# Reshaping a nanobody against RepC

Our target is RepC, a replication initiation protein from Rhizobium, and the sequence here may be just one domain of it.

Target sequence: SLNAGDLGTACPDAMEFIGDVRSDRDLIMGVSRMRGAFGVSASGWEEATREIGALCASATLVYVVQMQTRPAPGSDPIKNAGGYFRAMVRLIKAGQVDLPREIFKMKTVHL

The binder is a nanobody of 113 residues, numbered sequentially along the chain rather than by an antibody scheme.

Starting sequence: QVQLQESGGGLVQAGGSLRLSCAASGNTSSIKAMGWYRQAPGKEREFVAAISRSGLALYADSVKGRFTISRDNAKNTVYLQMNSLKPEDTAVYYCASINFLYWGQGTQVTVSS

Modelled complex:
Amino acid sequence: SLNAGDLGTACPDAMEFIGDVRSDRDLIMGVSRMRGAFGVSASGWEEATREIGALCASATLVYVVQMQTRPAPGSDPIKNAGGYFRAMVRLIKAGQVDLPREIFKMKTVHL
Amino acid sequence: QVQLQESGGGLVQAGGSLRLSCAASGNTSSIKAMGWYRQAPGKEREFVAAISRSGLALYADSVKGRFTISRDNAKNTVYLQMNSLKPEDTAVYYCASINFLYWGQGTQVTVSS
């Protein structure tokens, strides 16, 4: 299951921009306020929260920003964070991406 | 309980440069990321650049390669070096904590063609 602690470990670069996060609510509020800076429109954010829930949408955007800031080895940088975010939301909704599993993998990549 | 004060704005010809400064005072230990937003007349305030306490930087696509954000943690000051300025960069530039808790009053940047 997703929680702010896992994101702090998996996505440390992205989380530096969110501020102090002591609860899932803090994460949701912080990401919502930063969504524009991360390249996500208000309507895109509303759709994502409706489709996969606020916590999952928040974790997804943090993940995308982390990959944009420090891509996995051998990966191209993300050029359009908003588009990537929308694509990820669609894949998560369709069950084609297991976000908790992707977050876990990120924790083990930071050696 | 944090005050942000911008400086360094002004009038500059297209192609020119300006350096903005933002000094933070008050309970600055609570500030982690700082950055710059801008607002042109009749438009919504938009993100320009941000920098984390550790020095990680984010930029809007429209300014990448032209603007550089930096910070001096000892002085609690963030800088925005703006090069190759264009008329569309004309706006009031606001310093902010990135989670929108604190804002400066803004400094005008005007780029003439």
């Amino acid at each position: 299951s997703l929680n702010a602690g896992d994101l702090g470990t998996a996505c440390p670069d992205a989380m530096e921009f969110i501020g102090d996060v002591r609860s899932d609510r803090d994460l949701i509020m912080g990401v919502s306020r930063m969504r524009g800076a991360f390249g996500v429109s208000a309507s895109g954010w509303e759709e994502a929260t409706r489709e996969i829930g606020a916590l999952c949408a928040s974790a997804t955007l943090v993940y995308v920003v982390q990959m944009q800031t420090r891509p996995a080895p051998g990966s191209d940088p993300i050029k359009n964070a908003g588009g990537y975010f929308r694509a990820m939301v669609r894949l998560i909704k369709a069950g084609q991406v297991d976000l908790p599993r992707e977050i876990f993998k990120m924790k083990t990549v930071h050696l | 309980q944090v005050q942000l004060q911008e400086s360094g704005g002004g009038l500059v010809q297209a192609g020119g440069s300006l350096r903005l400064s933002c000094a933070a005072s008050g309970n600055t230990s609570s500030i982690k990321a700082m950055g710059w937003y801008r607002q042109a007349p009749g438009k919504e305030r938009e993100f320009v650049a941000a920098i984390s306490r550790s020095g990680l930087a984010l930029y809007a696509d429209s300014v990448k390669g032209r603007f550089t954000i930096s910070r001096d943690n000892a002085k609690n000051t963030v800088y925005l070096q703006m090069n190759s300025l264009k008329p569309e960069d004309t706006a009031v530039y606001y310093c902010a904590s990135i989670n929108f808790l604190y804002w400066g009053q803004g400094t005008q940047v005007t780029v003439s063609s």

The site is a largely helical patch where the target's hydrophobic F17, M34, A37 and F38 lie near its acidic D13, E16 and D20. At the outset, the nanobody's A33 in CDR1, A50, S52, L56 and L58 in CDR2, and I98 in CDR3 all touch target F17. Its framework F47 rests on target A37, and its K32 forms a salt bridge with target D20.

Every structure and binding effect here comes from evaluating computer models of the interface, with nothing measured. Each step modifies the current lead, the best design so far, and is compared with it.

## Step 1: S52→R

With S52→R in CDR2, the nanobody is predicted to bind much more weakly. The serine lies against target E16 and F17, whereas the arginine variant finds no reliable placement. A positive charge might seem welcome beside an acid, but there is probably too little room for so long a side chain.

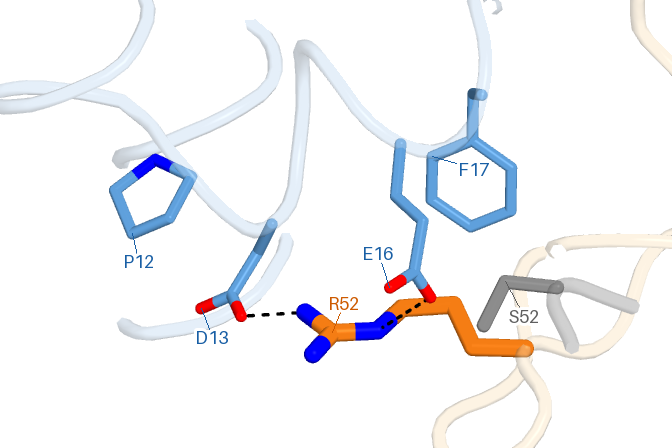
S52→R near target D13, E16 and F17, with the old side chain gray, the new one orange and target residues blue. In every panel, a dashed line is a polar contact in that particular model; the text goes by what most predictions agree on, which may be fewer bonds.

## Step 2: A50→K and L56→K

A50→K and L56→K, both in CDR2, give far weaker predicted binding. Both original residues touch target F17, and the leucine also reaches target D13. The variant cannot be positioned with confidence, perhaps because charged groups are costly to bury against an aromatic ring. We keep the starting design.

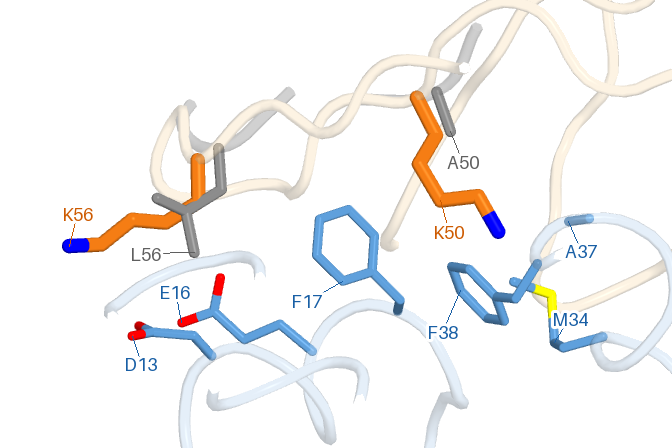
A50→K and L56→K beside target D13, E16, F17 and M34.

## Step 3: F100→L

The CDR3 substitution F100→L is predicted to bind more tightly and becomes the current lead. Neither residue touches the target consistently, so the contacts do not explain the gain. An indirect effect on the loop's shape is possible.

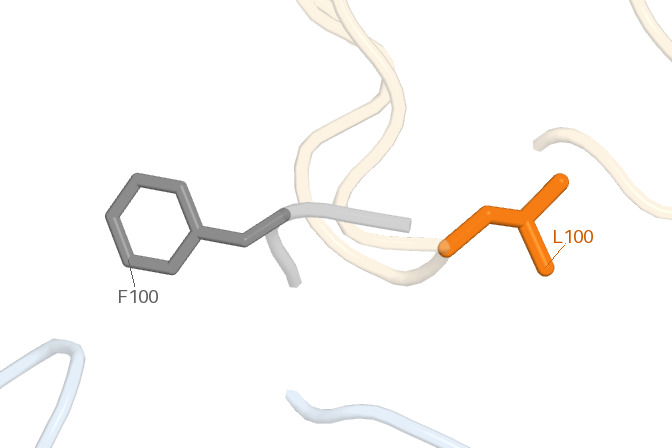
F100→L, with the old binder laid onto the new pose and no target residue close enough to draw.

## Step 4: K32→Y

K32→Y in CDR1 weakens predicted binding, and we leave it behind. In the current lead the lysine lies along target E16, while the tyrosine meets target G19 and the whole nanobody shifts. Binder S52 and S54 gain hydrogen bonds to target E16, but binder A33 and R53 lose their hold on it. Removing a positive charge beside this acidic stretch may be the cost.

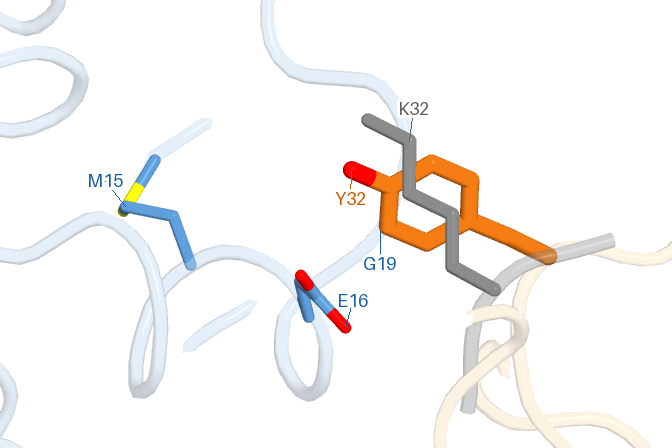
K32→Y near target M15, E16 and G19.

## Step 5: A50→I, L56→Y and L58→W

Next come A50→I, L56→Y and L58→W in CDR2. The model predicts tighter binding, and all three enter the current lead.

The isoleucine keeps the contact with target F17. The tyrosine leaves that ring, stays with target D13 and T69, and adds R70. The tryptophan retains the leucine's contacts with target F17 and F38, extends to V65, Q68 and A81, and hydrogen-bonds to the backbone of target A37. Its broad ring and NH group seem well matched to this surface, although we cannot divide the credit among the three.

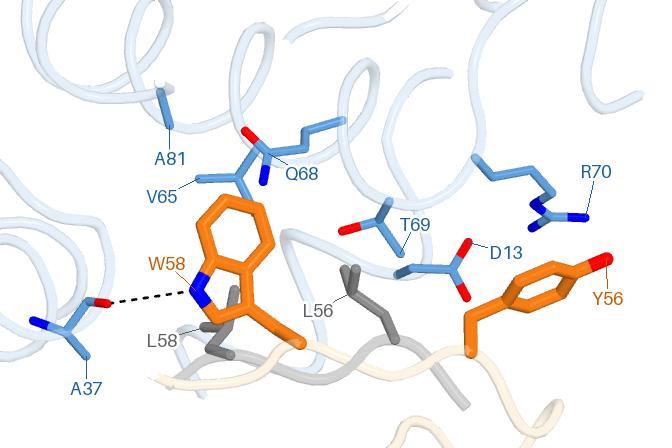
L56→Y and L58→W among target D13, A37, V65, Q68, T69, R70 and A81.

## Step 6: N99→Y

After N99→Y in CDR3, predicted binding is far weaker. The asparagine rests against target G19. The tyrosine does too, and also touches target I18 and hydrogen-bonds to its backbone. Elsewhere, binder S52 and S54 gain bonds to target E16, but binder A33 loses that residue and Y56 loses target R70. The local gain may come at the expense of the wider fit, so asparagine stays.

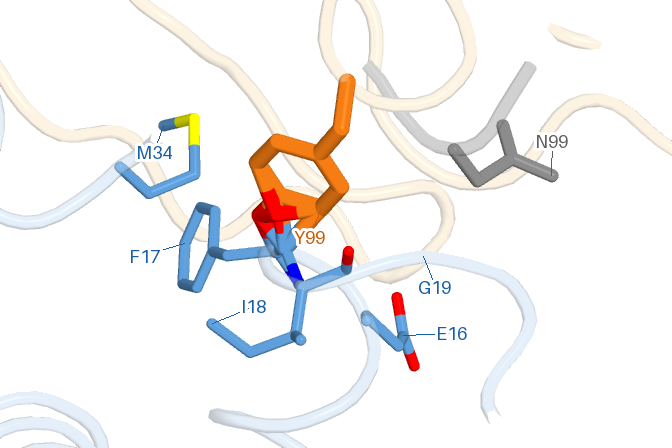
N99→Y near target F17, I18 and G19, with the old binder laid onto the new pose.

## Step 7: I50→F and Y56→Q

Pairing I50→F with Y56→Q produces a nanobody expected to bind much more weakly. The phenylalanine keeps target F17 and adds M34. The glutamine, however, only grazes the surface where the tyrosine lay against target D13, T69 and R70. Crowding at position 50, loss of the ring at 56, or both could be responsible, and neither substitution is kept.

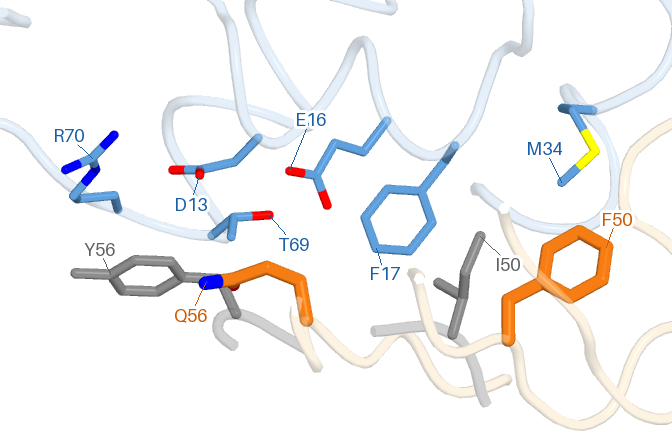
I50→F and Y56→Q with target D13, F17, M34, T69 and R70.

## Step 8: N99→V

N99→V brings a large drop in predicted affinity, leaving the current lead unchanged. The valine contacts target R33 and M34 instead of G19. As with tyrosine here, binder A33 parts from target E16 and binder Y56 from target R70. Since a large and a small replacement cause similar rearrangements, asparagine's particular shape and polarity probably matter more than size alone.

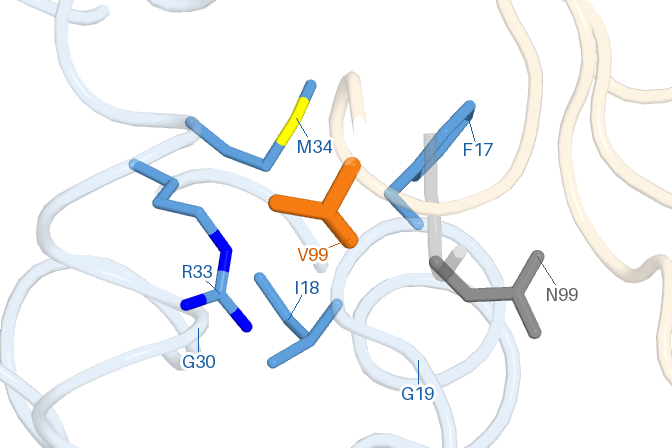
N99→V near target G19, R33 and M34, with the old binder laid onto the new pose.

## Step 9: I51→E, I98→V and L101→P

I51→E in CDR2 joins I98→V and L101→P in CDR3, and the combination is predicted to bind more weakly. Position 51 only brushes target F17 before and after. The valine trades the isoleucine's contact with that ring for target M34 and a backbone hydrogen bond to target R33, while the proline loses the leucine's faint touch on that arginine. Binder A33 again leaves target E16. No single cause stands out, and all three are dropped.

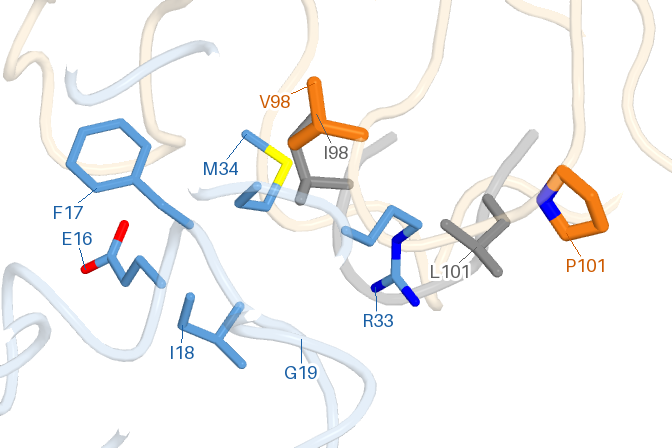
I98→V and L101→P near target F17, R33 and M34.

## Step 10: A33→S and S52→Y

For A33→S in CDR1 with S52→Y, the prediction is far weaker binding. In the current lead, the alanine nestles against target E16 and F17, and S52 hydrogen-bonds to target D13. The variant has no dependable bound arrangement. Bulk at position 52 is a plausible cause, echoing step 1, though a new hydroxyl beside the target's ring may contribute.

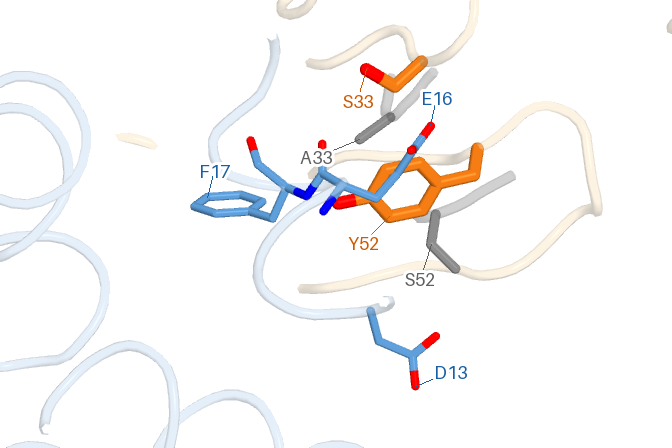
A33→S and S52→Y beside target D13, E16 and F17.

## Step 11: A33→E, R53→D and I98→T

A33→E, R53→D and I98→T, one in each CDR, lower the predicted affinity and are set aside. The glutamate keeps target F17 but loses E16. The aspartate preserves a backbone hydrogen bond to target E16 without the arginine's salt bridge, and the threonine loses target F17. The nanobody shifts, and binder K32 breaks its salt bridge with target D20. Repulsion between the new acids and the target's own is a reasonable inference.

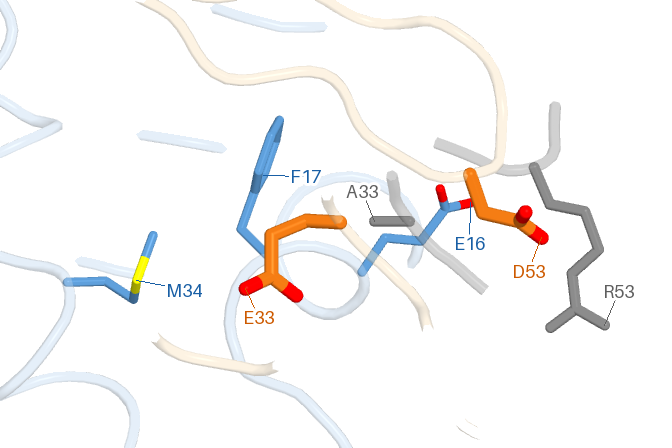
A33→E and R53→D near target E16, F17 and M34.

## Step 12: I50→W

On its own, I50→W is predicted to bind far more weakly. The isoleucine sits against target F17, but with tryptophan the model cannot settle on a complex. The space beside that ring apparently takes a medium aliphatic side chain more readily than a large aromatic one, which also fits step 7. Isoleucine stays.

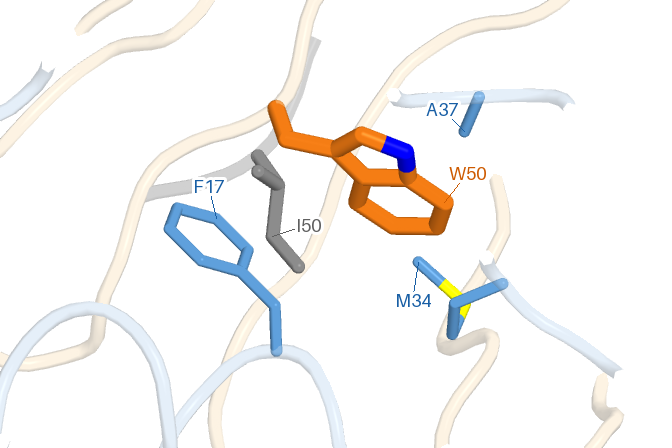
I50→W beside target F17, M34 and A37.

## Step 13: K32→R and I98→T

Combining K32→R with I98→T tightens predicted binding, and the pair joins the current lead. The arginine keeps the lysine's contact with target E16 and its salt bridge to target D20. The threonine gives up target F17 for a hydrogen bond to the backbone of target E16, and binder R53 now also lies against that glutamate.

The same threonine had no stable contact in step 11, so its role seems to depend on its neighbors. Neither substitution is tested alone.

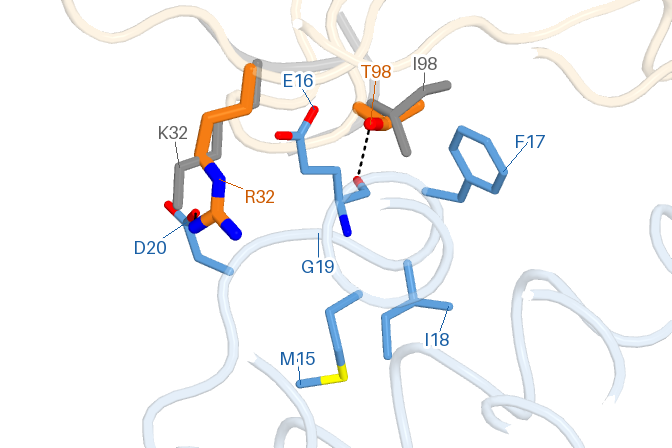
K32→R and I98→T with target E16, F17, G19 and D20.

## Step 14: L100→F

L100→F reverses step 3, and predicted binding is about the same. The phenylalanine now reaches target R33 and M34, where the leucine has no lasting contact, yet this brings no clear benefit. Leucine stays, though its earlier advantage appears to depend on the rest of the sequence.

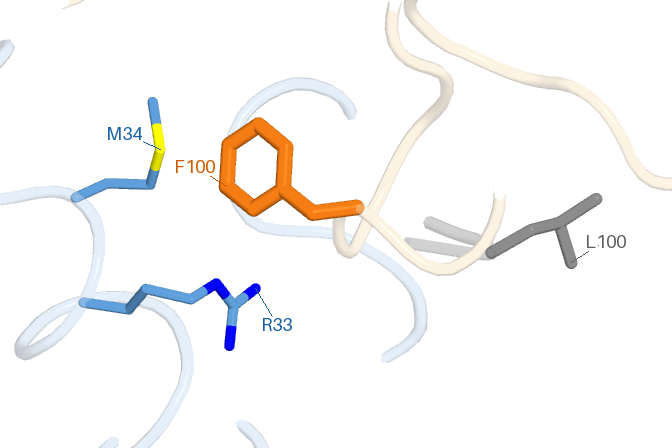
L100→F near target R33 and M34, with the old binder laid onto the new pose.

## Step 15: S52→R and L101→P

With S52→R and L101→P, the nanobody is expected to bind far more weakly. The serine hydrogen-bonds to target D13, while the leucine has no regular partner on the target. No convincing complex emerges for the variant. Arginine alone had this effect in step 1, making it the likelier cause, though proline could also distort CDR3.

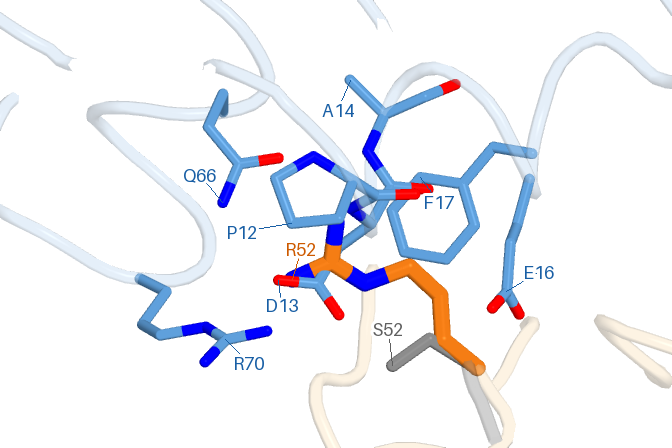
S52→R near target D13, E16, F17 and R70, with the variant laid onto the earlier design's pose.

## Step 16: I50→A and Y56→I

I50→A together with Y56→I sharply reduces predicted affinity, so the current lead stands. The alanine still touches target F17, and the new isoleucine keeps target D13 but exchanges R70 for F17. Binder R32 and A33 lose target E16, while binder S52 and S54 gain hydrogen bonds to it. The smaller side chains may let the nanobody settle into a less favorable fit.

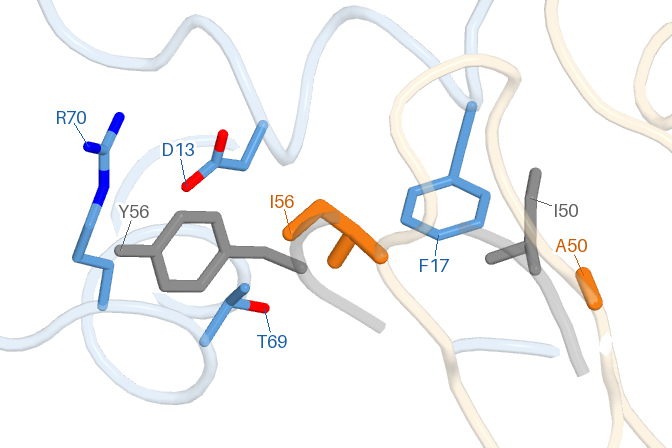
I50→A and Y56→I with target D13, F17, T69 and R70.

## Step 17: R32→K, W58→L and N99→D

R32→K, W58→L and N99→D are together predicted to bind much more weakly, and none is retained. The lysine stays beside target E16 but lacks the salt bridge to target D20. The leucine holds target F17 and F38, yet loses V65, Q68, A81 and the hydrogen bond to A37. The aspartate leaves target G19 and merely skims R33. The tryptophan's lost footprint is the most visible change, but any of the three could contribute.

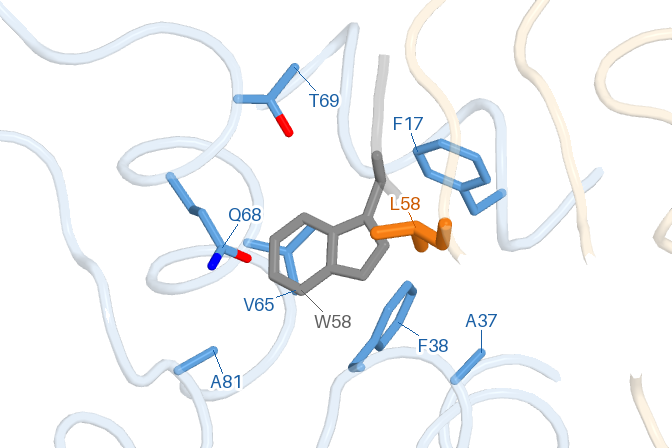
W58→L among target F17, A37, F38, V65, Q68 and A81.

## Step 18: S52→G and S54→R

S52→G and S54→R in CDR2 leave predicted binding essentially unchanged, and we keep the current lead. The glycine loses the serine's hydrogen bond to target D13. The arginine, replacing a serine at the fringe of the interface, forms a salt bridge with that aspartate and a hydrogen bond to the backbone of target P12. It also approaches the positive charge of target R70, and binder R32 and A33 lose target E16. Gains and losses may simply cancel.

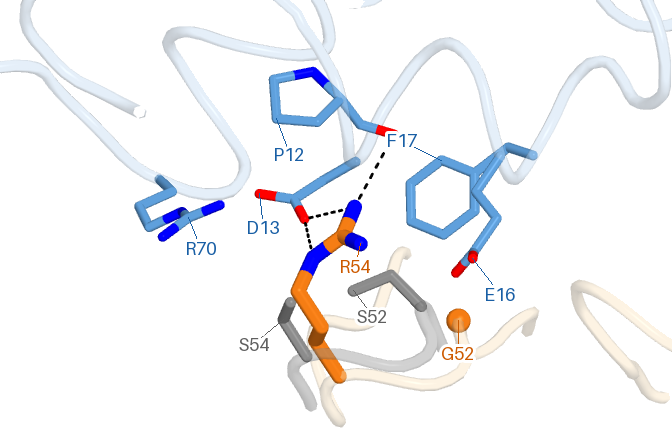
S52→G and S54→R near target P12, D13, E16 and R70.

## Step 19: S54→R and N99→E

When S54→R is paired with N99→E, the model predicts weaker binding. The arginine forms salt bridges with target D13 and E16 and engages P12, still close to target R70. The glutamate keeps target G19, adds R33 and hydrogen-bonds to the backbone of target D20. Binder A33 loses its backbone bond to target E16. Nearby like charges may outweigh the added contacts, and neither substitution is adopted.

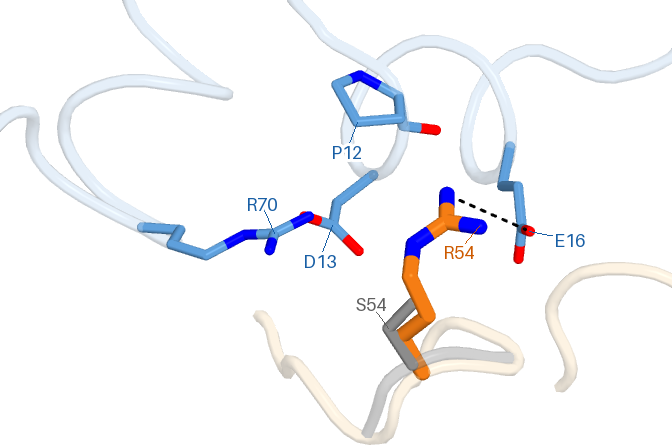
S54→R with target P12, D13, E16 and R70.

## The resulting nanobody

The best design overall comes from step 13 and carries K32→R, A50→I, L56→Y, L58→W, I98→T and F100→L. It is predicted to bind far more tightly than the starting nanobody, and its interface is modelled with confidence.

Final sequence: QVQLQESGGGLVQAGGSLRLSCAASGNTSSIRAMGWYRQAPGKEREFVAIISRSGYAWYADSVKGRFTISRDNAKNTVYLQMNSLKPEDTAVYYCASTNLLYWGQGTQVTVSS

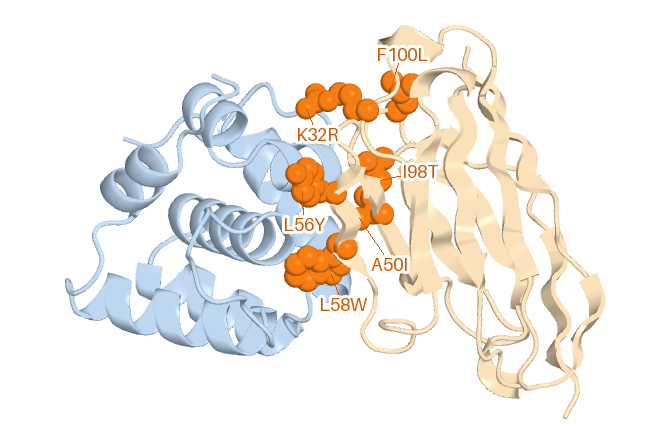
The whole final complex, with the target pale blue, the binder pale orange and side chains that differ from the start as orange spheres.

## What this target asks of a binder

The predictions favor close hydrophobic contact around target F17, supplied by a small A33, a medium aliphatic I50 and a broad W58. That tryptophan also covers target F38 and its neighbors and bonds to the backbone of target A37, on which binder F47 rests. Beside it, an aromatic Y56 spans target D13 and R70.

Along the acidic edge, the models favor positive and small polar side chains. Binder R32 pairs with target D20 and binder R53 with target E16, while binder S52 hydrogen-bonds to target D13 and binder T98 to the backbone of target E16. Against target G19 they favor the binder's N99, since every variant replacing it is predicted to bind more weakly.

On the binder, the predictions argue against bulk at 52, large rings at 50, lysines at 50 and 56 together, and acids at 33 and 53 together. Several of these preferences rest on combined substitutions, so individual roles remain uncertain. Above all, the models favor keeping the fit around target E16 and F17, and an extra contact elsewhere is no guarantee of tighter predicted binding.